# Mutating an antibody Fv against acyl-CoA dehydrogenase family member 11

The starting design is an antibody Fv for which modelling finds no well-defined position on its target, acyl-CoA dehydrogenase family member 11 from Anthozoa (possibly a single domain of it). All structures and binding changes here are computed predictions, not measurements.

Target sequence: MDTSEVRAEHKFDRIALDKYLARHLRGYPSNSNENLVVRQYRHGQSNPTFYMRKGSQEFVMRKKPPGKLLRHAHQVEREFDFTEALHKVGFPVATPLHLCQDVSVVGTEFYIMEHVQV

Starting design: VH: QVQLVQSGAEVKKPGSSVKVSCKASGGSVSNLIISWVRQAPGQGLEWMGGINLSSRAANYAQKFQGRVTITADESTSTAYMELSSLRSEDTAVYYCARVRIKQNPPALPLSIWFDIWGQGTTVTVSS VL: QSALTQPASVSASPGQSITISCTGTSSDIGDYGPASWYQQHPGKAPKLLIFDTSKRPSGVSHRFSGSKSGNTASLTISGLQAEDEADYYCASYDMNVELVFGTGTKVTVL

Structure prediction before any mutation:
């Protein structure tokens, strides 16, 4: 797995994220003694991408980068919607799980999908 | 390897329908995904829709919604495209193509491409 | 969205390099939809040249390369040869799961 610690410029409030996912993500462990594990993938620089694990559940988060919004900042919701549409018509894509447009959680919009091991 | 073989040329009158077949040979794949693409004389490629043969889930370009029906028979690895209410503007070569999808973990954008193409089926609609 | 925009034609002499652009609305090419590229000789079916922005399938000459800059995908043909005279199409997708081809580029070898 080609991941590292979360880069300083991409750090976000993990406690806020954990609480948010416990309320909104189906199957997400709540009140576990295990912490939300977050690691950042080394590639895909335009939209930061994170491997996440809580207990035995693994996820991928993709979010808009922090700071001044660029034209690419709107593409996260389009990407989620497109993946969801493909999934609904039976294409073999990772299951899209949740789209969050509330910037107060991690600073920018993001979406969650199932982790698919290659 | 895998080849896509299409049914033969058709000459049709306006208002009729045409049904073109596309058979995958050289193997049978339970997750075969086929798109239909047409090309009018002197014009570019135009995506019409596609189907996952195992789930039979189909999707259609908005332009053709209501006139095109895409079906499949997984047991014969064959997809079908039927275009109804034909007009002279529907004169074109109709191709089927195998769809590939790559979704790299951890979440690079989906890549979708057509790696194998049928030979094309000429449909002529004479007015 | 209706189509991806390509230049209508490009020409160059043998041995030269050419680049064909493919530009859609903001979401079609950038991070959402890696382009694929197809070569079509007259009377023949399209042939895949590039997938996933820059990857070549087995059997495609290394003279063909793909890249992306901003919201524009590009196909480069280096060392232009007479056999490269053909029509070239990019493809990607929009948010309604519509696969979309570019308008096409006729390459002429002078």
């Amino acid at each position: 797995m080609d991941t590292s610690e979360v880069r300083a410029e991409h750090k976000f409030d993990r406690i806020a994220l954990d609480k948010y996912l416990a309320r909104h993500l189906r199957g997400y462990p709540s009140n576990s003694n295990e912490n939300l594990v977050v690691r950042q993938y080394r590639h895909g620089q335009s939209n930061p991408t994170f491997y996440m694990r809580k207990g035995s559940q693994e996820f991928v988060m993709r979010k808009k980068p922090p700071g001044k919004l660029l034209r690419h900042a709107h593409q996260v919701e389009r990407e989620f919607d497109f993946t969801e549409a493909l999934h609904k018509v039976g294409f073999p894509v990772a299951t899209p799980l949740h789209l969050c447009q509330d910037v107060s959680v991690v600073g920018t919009e993001f979406y969650i999908m199932e982790h698919v091991q290659v | 390897q895998v080849q896509l073989v299409q049914s033969g040329a058709e000459v049709k009158k306006p208002g009729s329908s045409v049904k073109v077949s596309c058979k995958a040979s050289g193997g049978s794949v339970s997750n075969l995904i086929i798109s239909w693409v047409r090309q009018a004389p002197g014009q570019g490629l135009e995506w019409m829709g596609g189907i996952n043969l195992s789930s039979r889930a189909a999707n259609y370009a908005q332009k053709f919604q209501g006139r095109v029906t895409i079906t499949a028979d997984e047991s014969t690895s064959t997809a079908y495209m039927e275009l109804s209410s034909l007009r002279s503007e529907d004169t074109a070569v109709y191709y089927c193509a195998r769809v590939r999808i790559k979704q790299n973990p951890p979440a690079l954008p989906l890549s979708i491409w057509f790696d194998i193409w049928g030979q094309g089926t000429t449909v002529t609609v004479s007015s | 969205q209706s189509a991806l925009t390509q230049p209508a034609s490009v020409s160059a002499s043998p041995g030269q390099s050419i680049t064909i652009s493919c530009t859609g609305t903001s979401s079609d090419i950038g991070d959402y939809g890696p382009a694929s590229w197809y070569q079509q000789h007259p009377g023949k079916a399209p042939k895949l040249l590039i997938f996933d922005t820059s990857k070549r399938p087995s059997g495609v000459s290394h003279r063909f390369s793909g890249s992306k800059s901003g919201n524009t995908a590009s196909l480069t043909i280096s060392g232009l040869q007479a056999e490269d005279e053909a029509d070239y199409y990019c493809a990607s997708y929009d948010m309604n799961v519509e696969l979309v081809f570019g308008t096409g580029t006729k390459v002429t070898v002078l």

Numbering is sequential along each chain. Antibody residues are marked VH or VL, and unmarked residues belong to the target. Each variant is compared with the parent sequence, the best design so far.

## VH I33→F / I101→V

VH I33→F in CDR-H1 and VH I101→V in CDR-H3 are predicted to be neutral. One hydrophobic side chain grows and another shrinks, but the Fv still has no reliable placement. Neither mutation is kept.

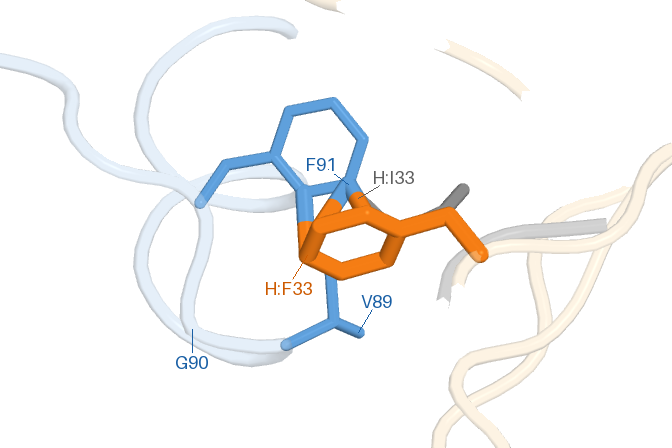
VH I33→F near target V89, G90 and F91, with the old side chain gray, the new one orange and target residues blue. Here and below, any dashes link polar atoms that lie close in one sampled model; some don't hold up in repeat predictions, and the text doesn't count them.

## VH S55→L / P105→I / A107→F

With VH S55→L in CDR-H2 and VH P105→I / A107→F in CDR-H3, predicted affinity is unchanged. The added hydrophobic surface does not settle the Fv onto a site, and the parent sequence stays.

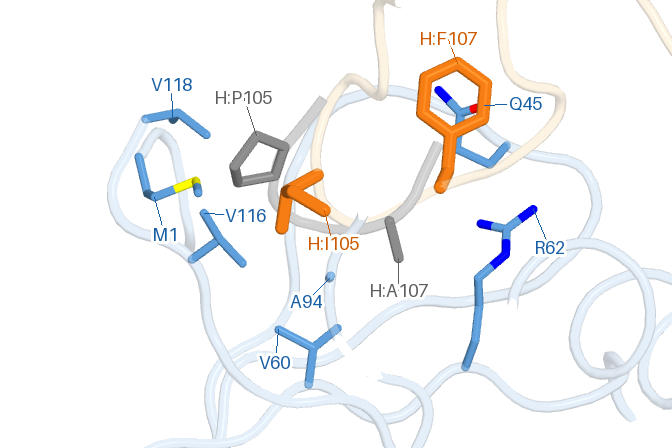
VH P105→I and A107→F, with target residues including Q45, V60 and R62.

## VH P105→I / L108→G / VL G30→F

VH P105→I / L108→G in CDR-H3, joined by VL G30→F in CDR-L1, is predicted to be beneficial. The Fv now takes up a defined pose. VH I105 rests against target H43, VH G108 grazes R62, and VL F30 makes no consistent contact.

Losing a proline and gaining a glycine may let CDR-H3 bend to fit. VH P105→I was also in the preceding neutral variant, however, and no single mutation can be credited. All three are carried forward.

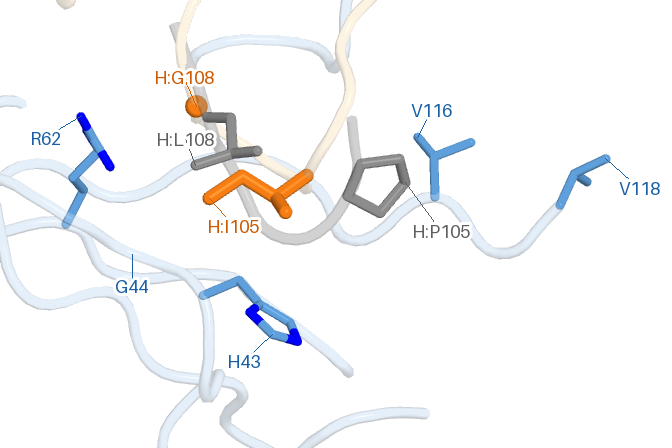
VH P105→I and L108→G near target H43, G44 and R62.

## VH L110→I / VL G33→V

The modelled interaction gets stronger with VH L110→I in CDR-H3 and VL G33→V in CDR-L1. VH I110 keeps the leucine's contacts with target L86 and V93 and exchanges F82 for T83. VL V33 reaches F82, where glycine had no lasting contact.

The two branched side chains plausibly share out this largely hydrophobic helix face more effectively. Elsewhere, VH N52 and S55 gain hydrogen bonds to the V89 backbone, and VH Q103 to that of A94, while VH A107 leaves R62. Both mutations are kept.

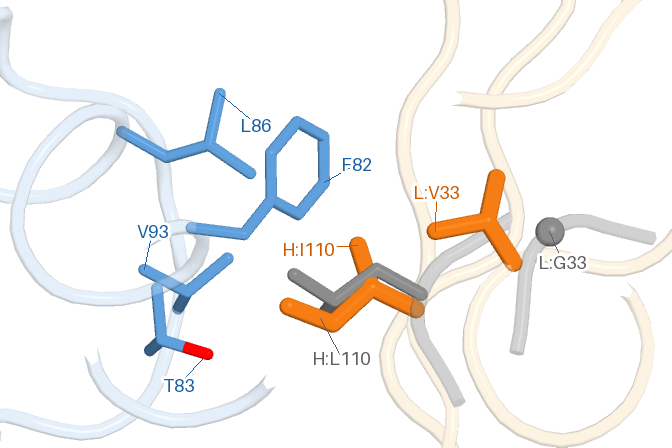
VH L110→I and VL G33→V beside target F82, T83, L86 and V93.

## VH I112→L / VL S27→Y / Y93→T

Combining VH I112→L (CDR-H3), VL S27→Y (CDR-L1) and VL Y93→T (CDR-L3) is predicted to be neutral. VH residue 112 moves from target F82 to F91, and VL Y27 lies against L70 and A73, where serine only brushed A73. VL T93 holds F82 but loses R78, and the salt bridge from VL D28 to R78 disappears. Gains and losses may cancel, and the variant is set aside.

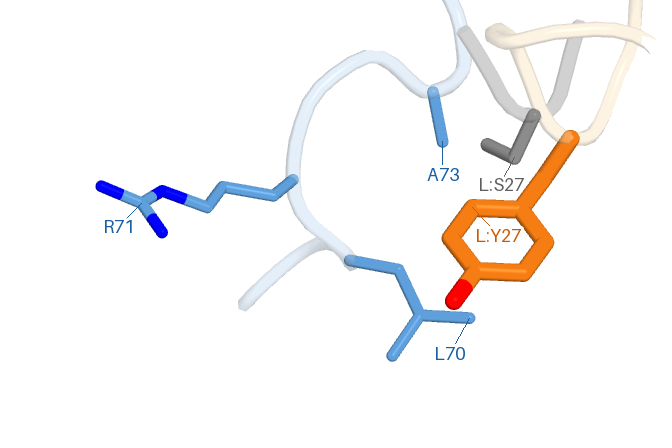
VL S27→Y next to target L70, R71 and A73.

## VL Y32→F

The single CDR-L1 mutation VL Y32→F outperforms the parent sequence in silico. Tyrosine contacts target R62 and E79 and hydrogen-bonds to T83, whereas phenylalanine retains only E79.

The shorter contact list does not explain the gain. One possibility is that the hydroxyl costs more to strip of water than its hydrogen bond repays. VL F32 is carried forward.

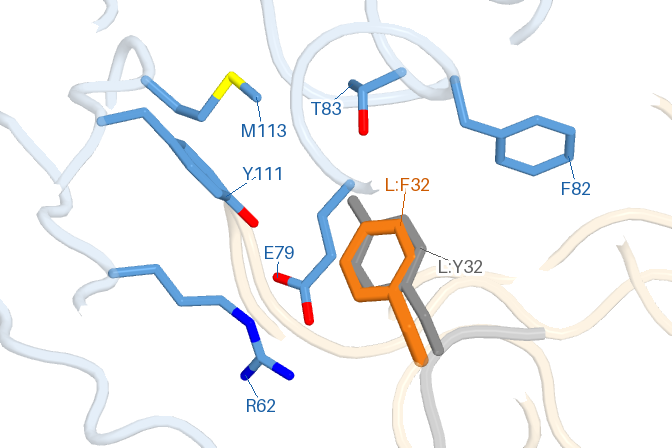
VL Y32→F among target residues including R62, E79, F82 and T83.

## VH A57→K

VH A57→K in CDR-H2 leaves predicted affinity about level. Lysine leans on target V89 just as alanine does, and its charge finds no partner. Small contact changes elsewhere bring no net gain, so the alanine stays.

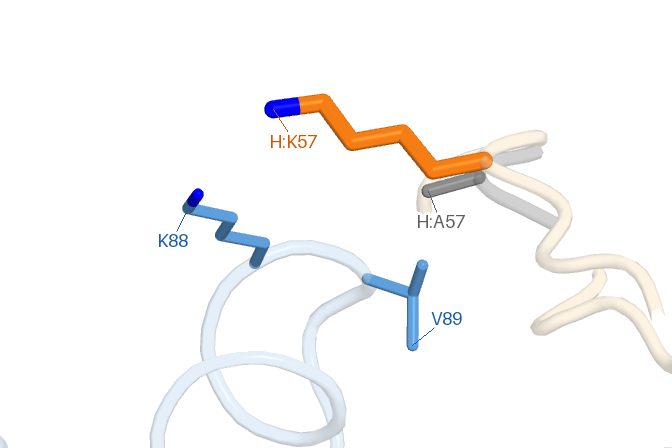
VH A57→K beside target K88 and V89.

## VH A57→N / P109→E / VL Y93→Q

VH A57→N (CDR-H2), VH P109→E (CDR-H3) and VL Y93→Q (CDR-L3) together perform like the parent sequence in silico. VH N57 keeps target V89 and adds a hydrogen bond to the K88 backbone. VH E109 loses proline's faint contact with R62, and VL Q93 only skims R78 and F82, which tyrosine covered. The new bond may offset the lost packing. None of these mutations is kept.

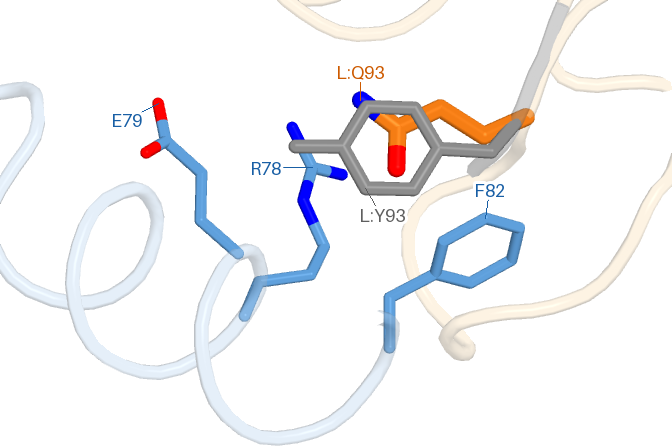
VL Y93→Q facing target R78, E79 and F82.

## VH S55→L

On its own, VH S55→L in CDR-H2 is predicted to be neutral. Serine's hydrogen bond to the target V89 backbone gives way to leucine packing against G90, apparently an even trade. The serine stays.

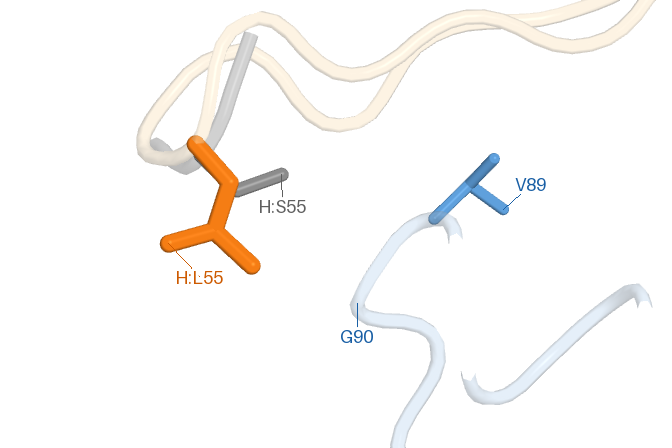
VH S55→L near target V89 and G90.

## VL V33→T / M95→S

Predicted affinity is much lower with VL V33→T in CDR-L1 and VL M95→S in CDR-L3. Valine lay against target F82 and methionine against R78, but neither replacement holds a contact. The pose shifts, and VH S55 loses its hydrogen bond to V89.

Threonine is about the size of valine but more polar, while serine is too short to stand in for methionine. Lost nonpolar packing is the likely cause, though the two effects cannot be separated. The variant is discarded.

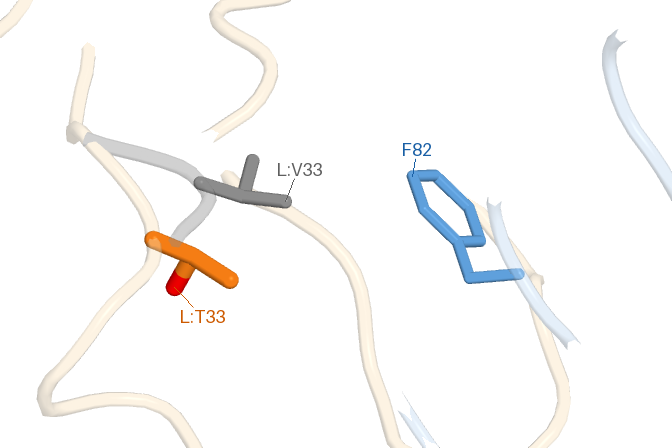
VL V33→T beside target F82.

## VL D28→G / I29→N

The CDR-L1 pair VL D28→G / I29→N is predicted to be deleterious. Glycine gives up aspartate's salt bridge with target R78 and its contact with H74, although it also removes a repulsion with E79. VL N29 reaches F82, where isoleucine only grazed R78, and the Fv shifts.

The missing salt bridge may contribute, but an earlier neutral variant lost it too, so altered loop shape could also matter. The parent sequence stands.

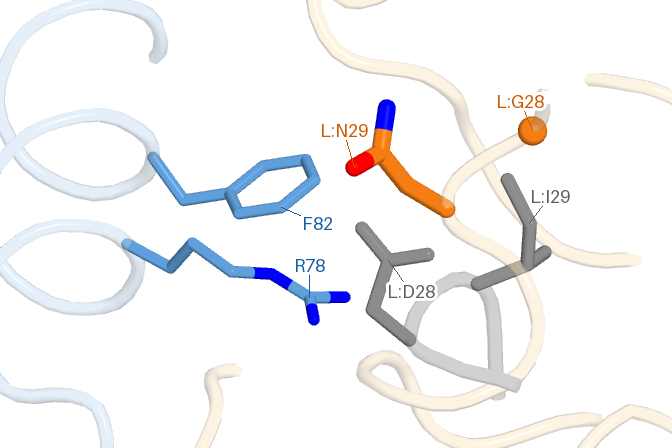
VL D28→G and I29→N near target R78 and F82.

## VH A107→L / VL I29→F / D94→N

The modelled interaction gets weaker with VH A107→L (CDR-H3), VL I29→F (CDR-L1) and VL D94→N (CDR-L3). Alanine nestled against target V60 and M113, while leucine only brushes T49 and R62. VL F29 loses a marginal contact with R78, and VL residue 94 trades a light touch on R78 for one on F82.

The pose moves, and these contacts do not single out a cause. The variant is not carried forward.

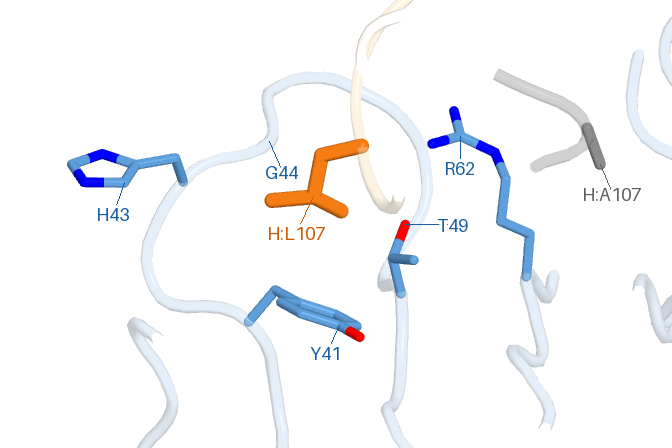
VH A107→L with target residues including G44, T49 and R62.

## VH A57→K / A107→L / P109→K

Predicted affinity is higher with VH A57→K in CDR-H2 and VH A107→L / P109→K in CDR-H3. VH K57 contacts target G90 as well as V89. VH L107 leaves V60 and M113 to graze G44 and R62, and VH K109 drops proline's slight contact with R62.

The pose shifts, bringing VH I33 onto P92, VH N52 onto G90 and the VH I105 backbone into a hydrogen bond with R62. Since VH K57 was neutral alone and VH L107 appeared in a deleterious variant, the benefit may come from the combination reseating the loops. All three are kept.

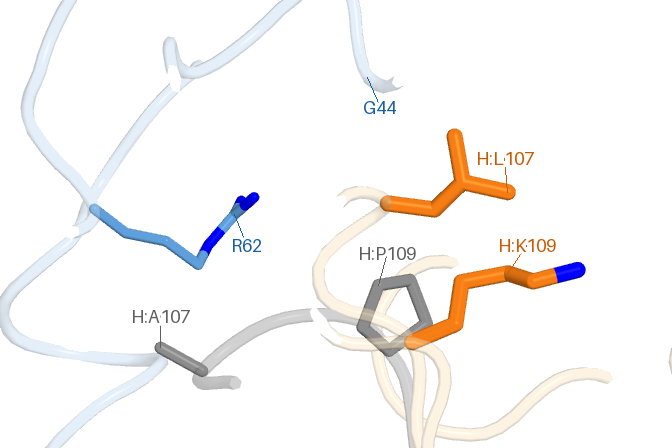
VH A107→L and P109→K near target G44 and R62.

## VH A58→W / P106→F / VL S27→N

VH A58→W (CDR-H2), VH P106→F (CDR-H3) and VL S27→N (CDR-L1) are predicted to be neutral together. Tryptophan reaches target V89 no better than alanine, and VL residue 27 remains out of contact. VH F106 keeps Y41, H43 and the backbone hydrogen bond to R62, but replaces the one to T49 with packing. The extra bulk seems to add little, and the parent sequence stays.

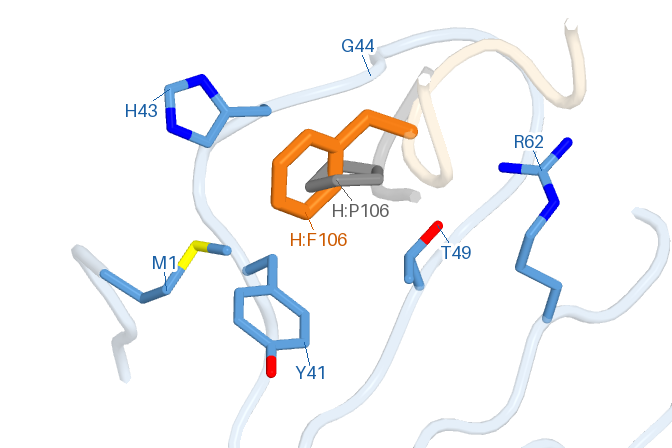
VH P106→F among target residues including Y41, H43, T49 and R62.

## What the predictions favor

The best design carries VH A57→K / P105→I / A107→L / L108→G / P109→K / L110→I and VL G30→F / Y32→F / G33→V. It far outperforms the starting design in silico, and its interface is modelled with confidence.

Final design: VH: QVQLVQSGAEVKKPGSSVKVSCKASGGSVSNLIISWVRQAPGQGLEWMGGINLSSRKANYAQKFQGRVTITADESTSTAYMELSSLRSEDTAVYYCARVRIKQNIPLGKISIWFDIWGQGTTVTVSS VL: QSALTQPASVSASPGQSITISCTGTSSDIFDFVPASWYQQHPGKAPKLLIFDTSKRPSGVSHRFSGSKSGNTASLTISGLQAEDEADYYCASYDMNVELVFGTGTKVTVL

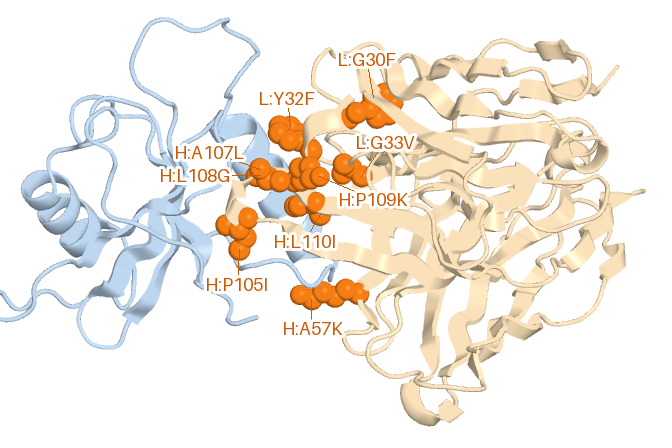
The final complex, with the target pale blue, the Fv pale orange and the side chains that differ from the start as orange spheres.

The predictions favor nonpolar and aromatic side chains over the target's R78–V89 helix and the loop that follows. VL F32, V33, Y93, M95 and V97 surround F82, while VH I33, I101, I110 and I112 between them cover L86, F91, P92 and V93. The clearest single preference is phenylalanine over tyrosine at VL 32.

Polar contacts border this patch. Acidic VL D28 pairs with R78, and the amides of VH N52 and Q103 bond to the backbone of G90 and A94. CDR-H3 meets the target's strands through backbone hydrogen bonds, from VH I105 to R62 and from VH P106 to T49 and R62, so loop shape probably matters there.

The predictions argue against making VL 33 and 95 small and polar together, and against the tested combinations that replace VL I29. Extra bulk at VH 55, 58 and 106 brings no predicted gain in the variants tried.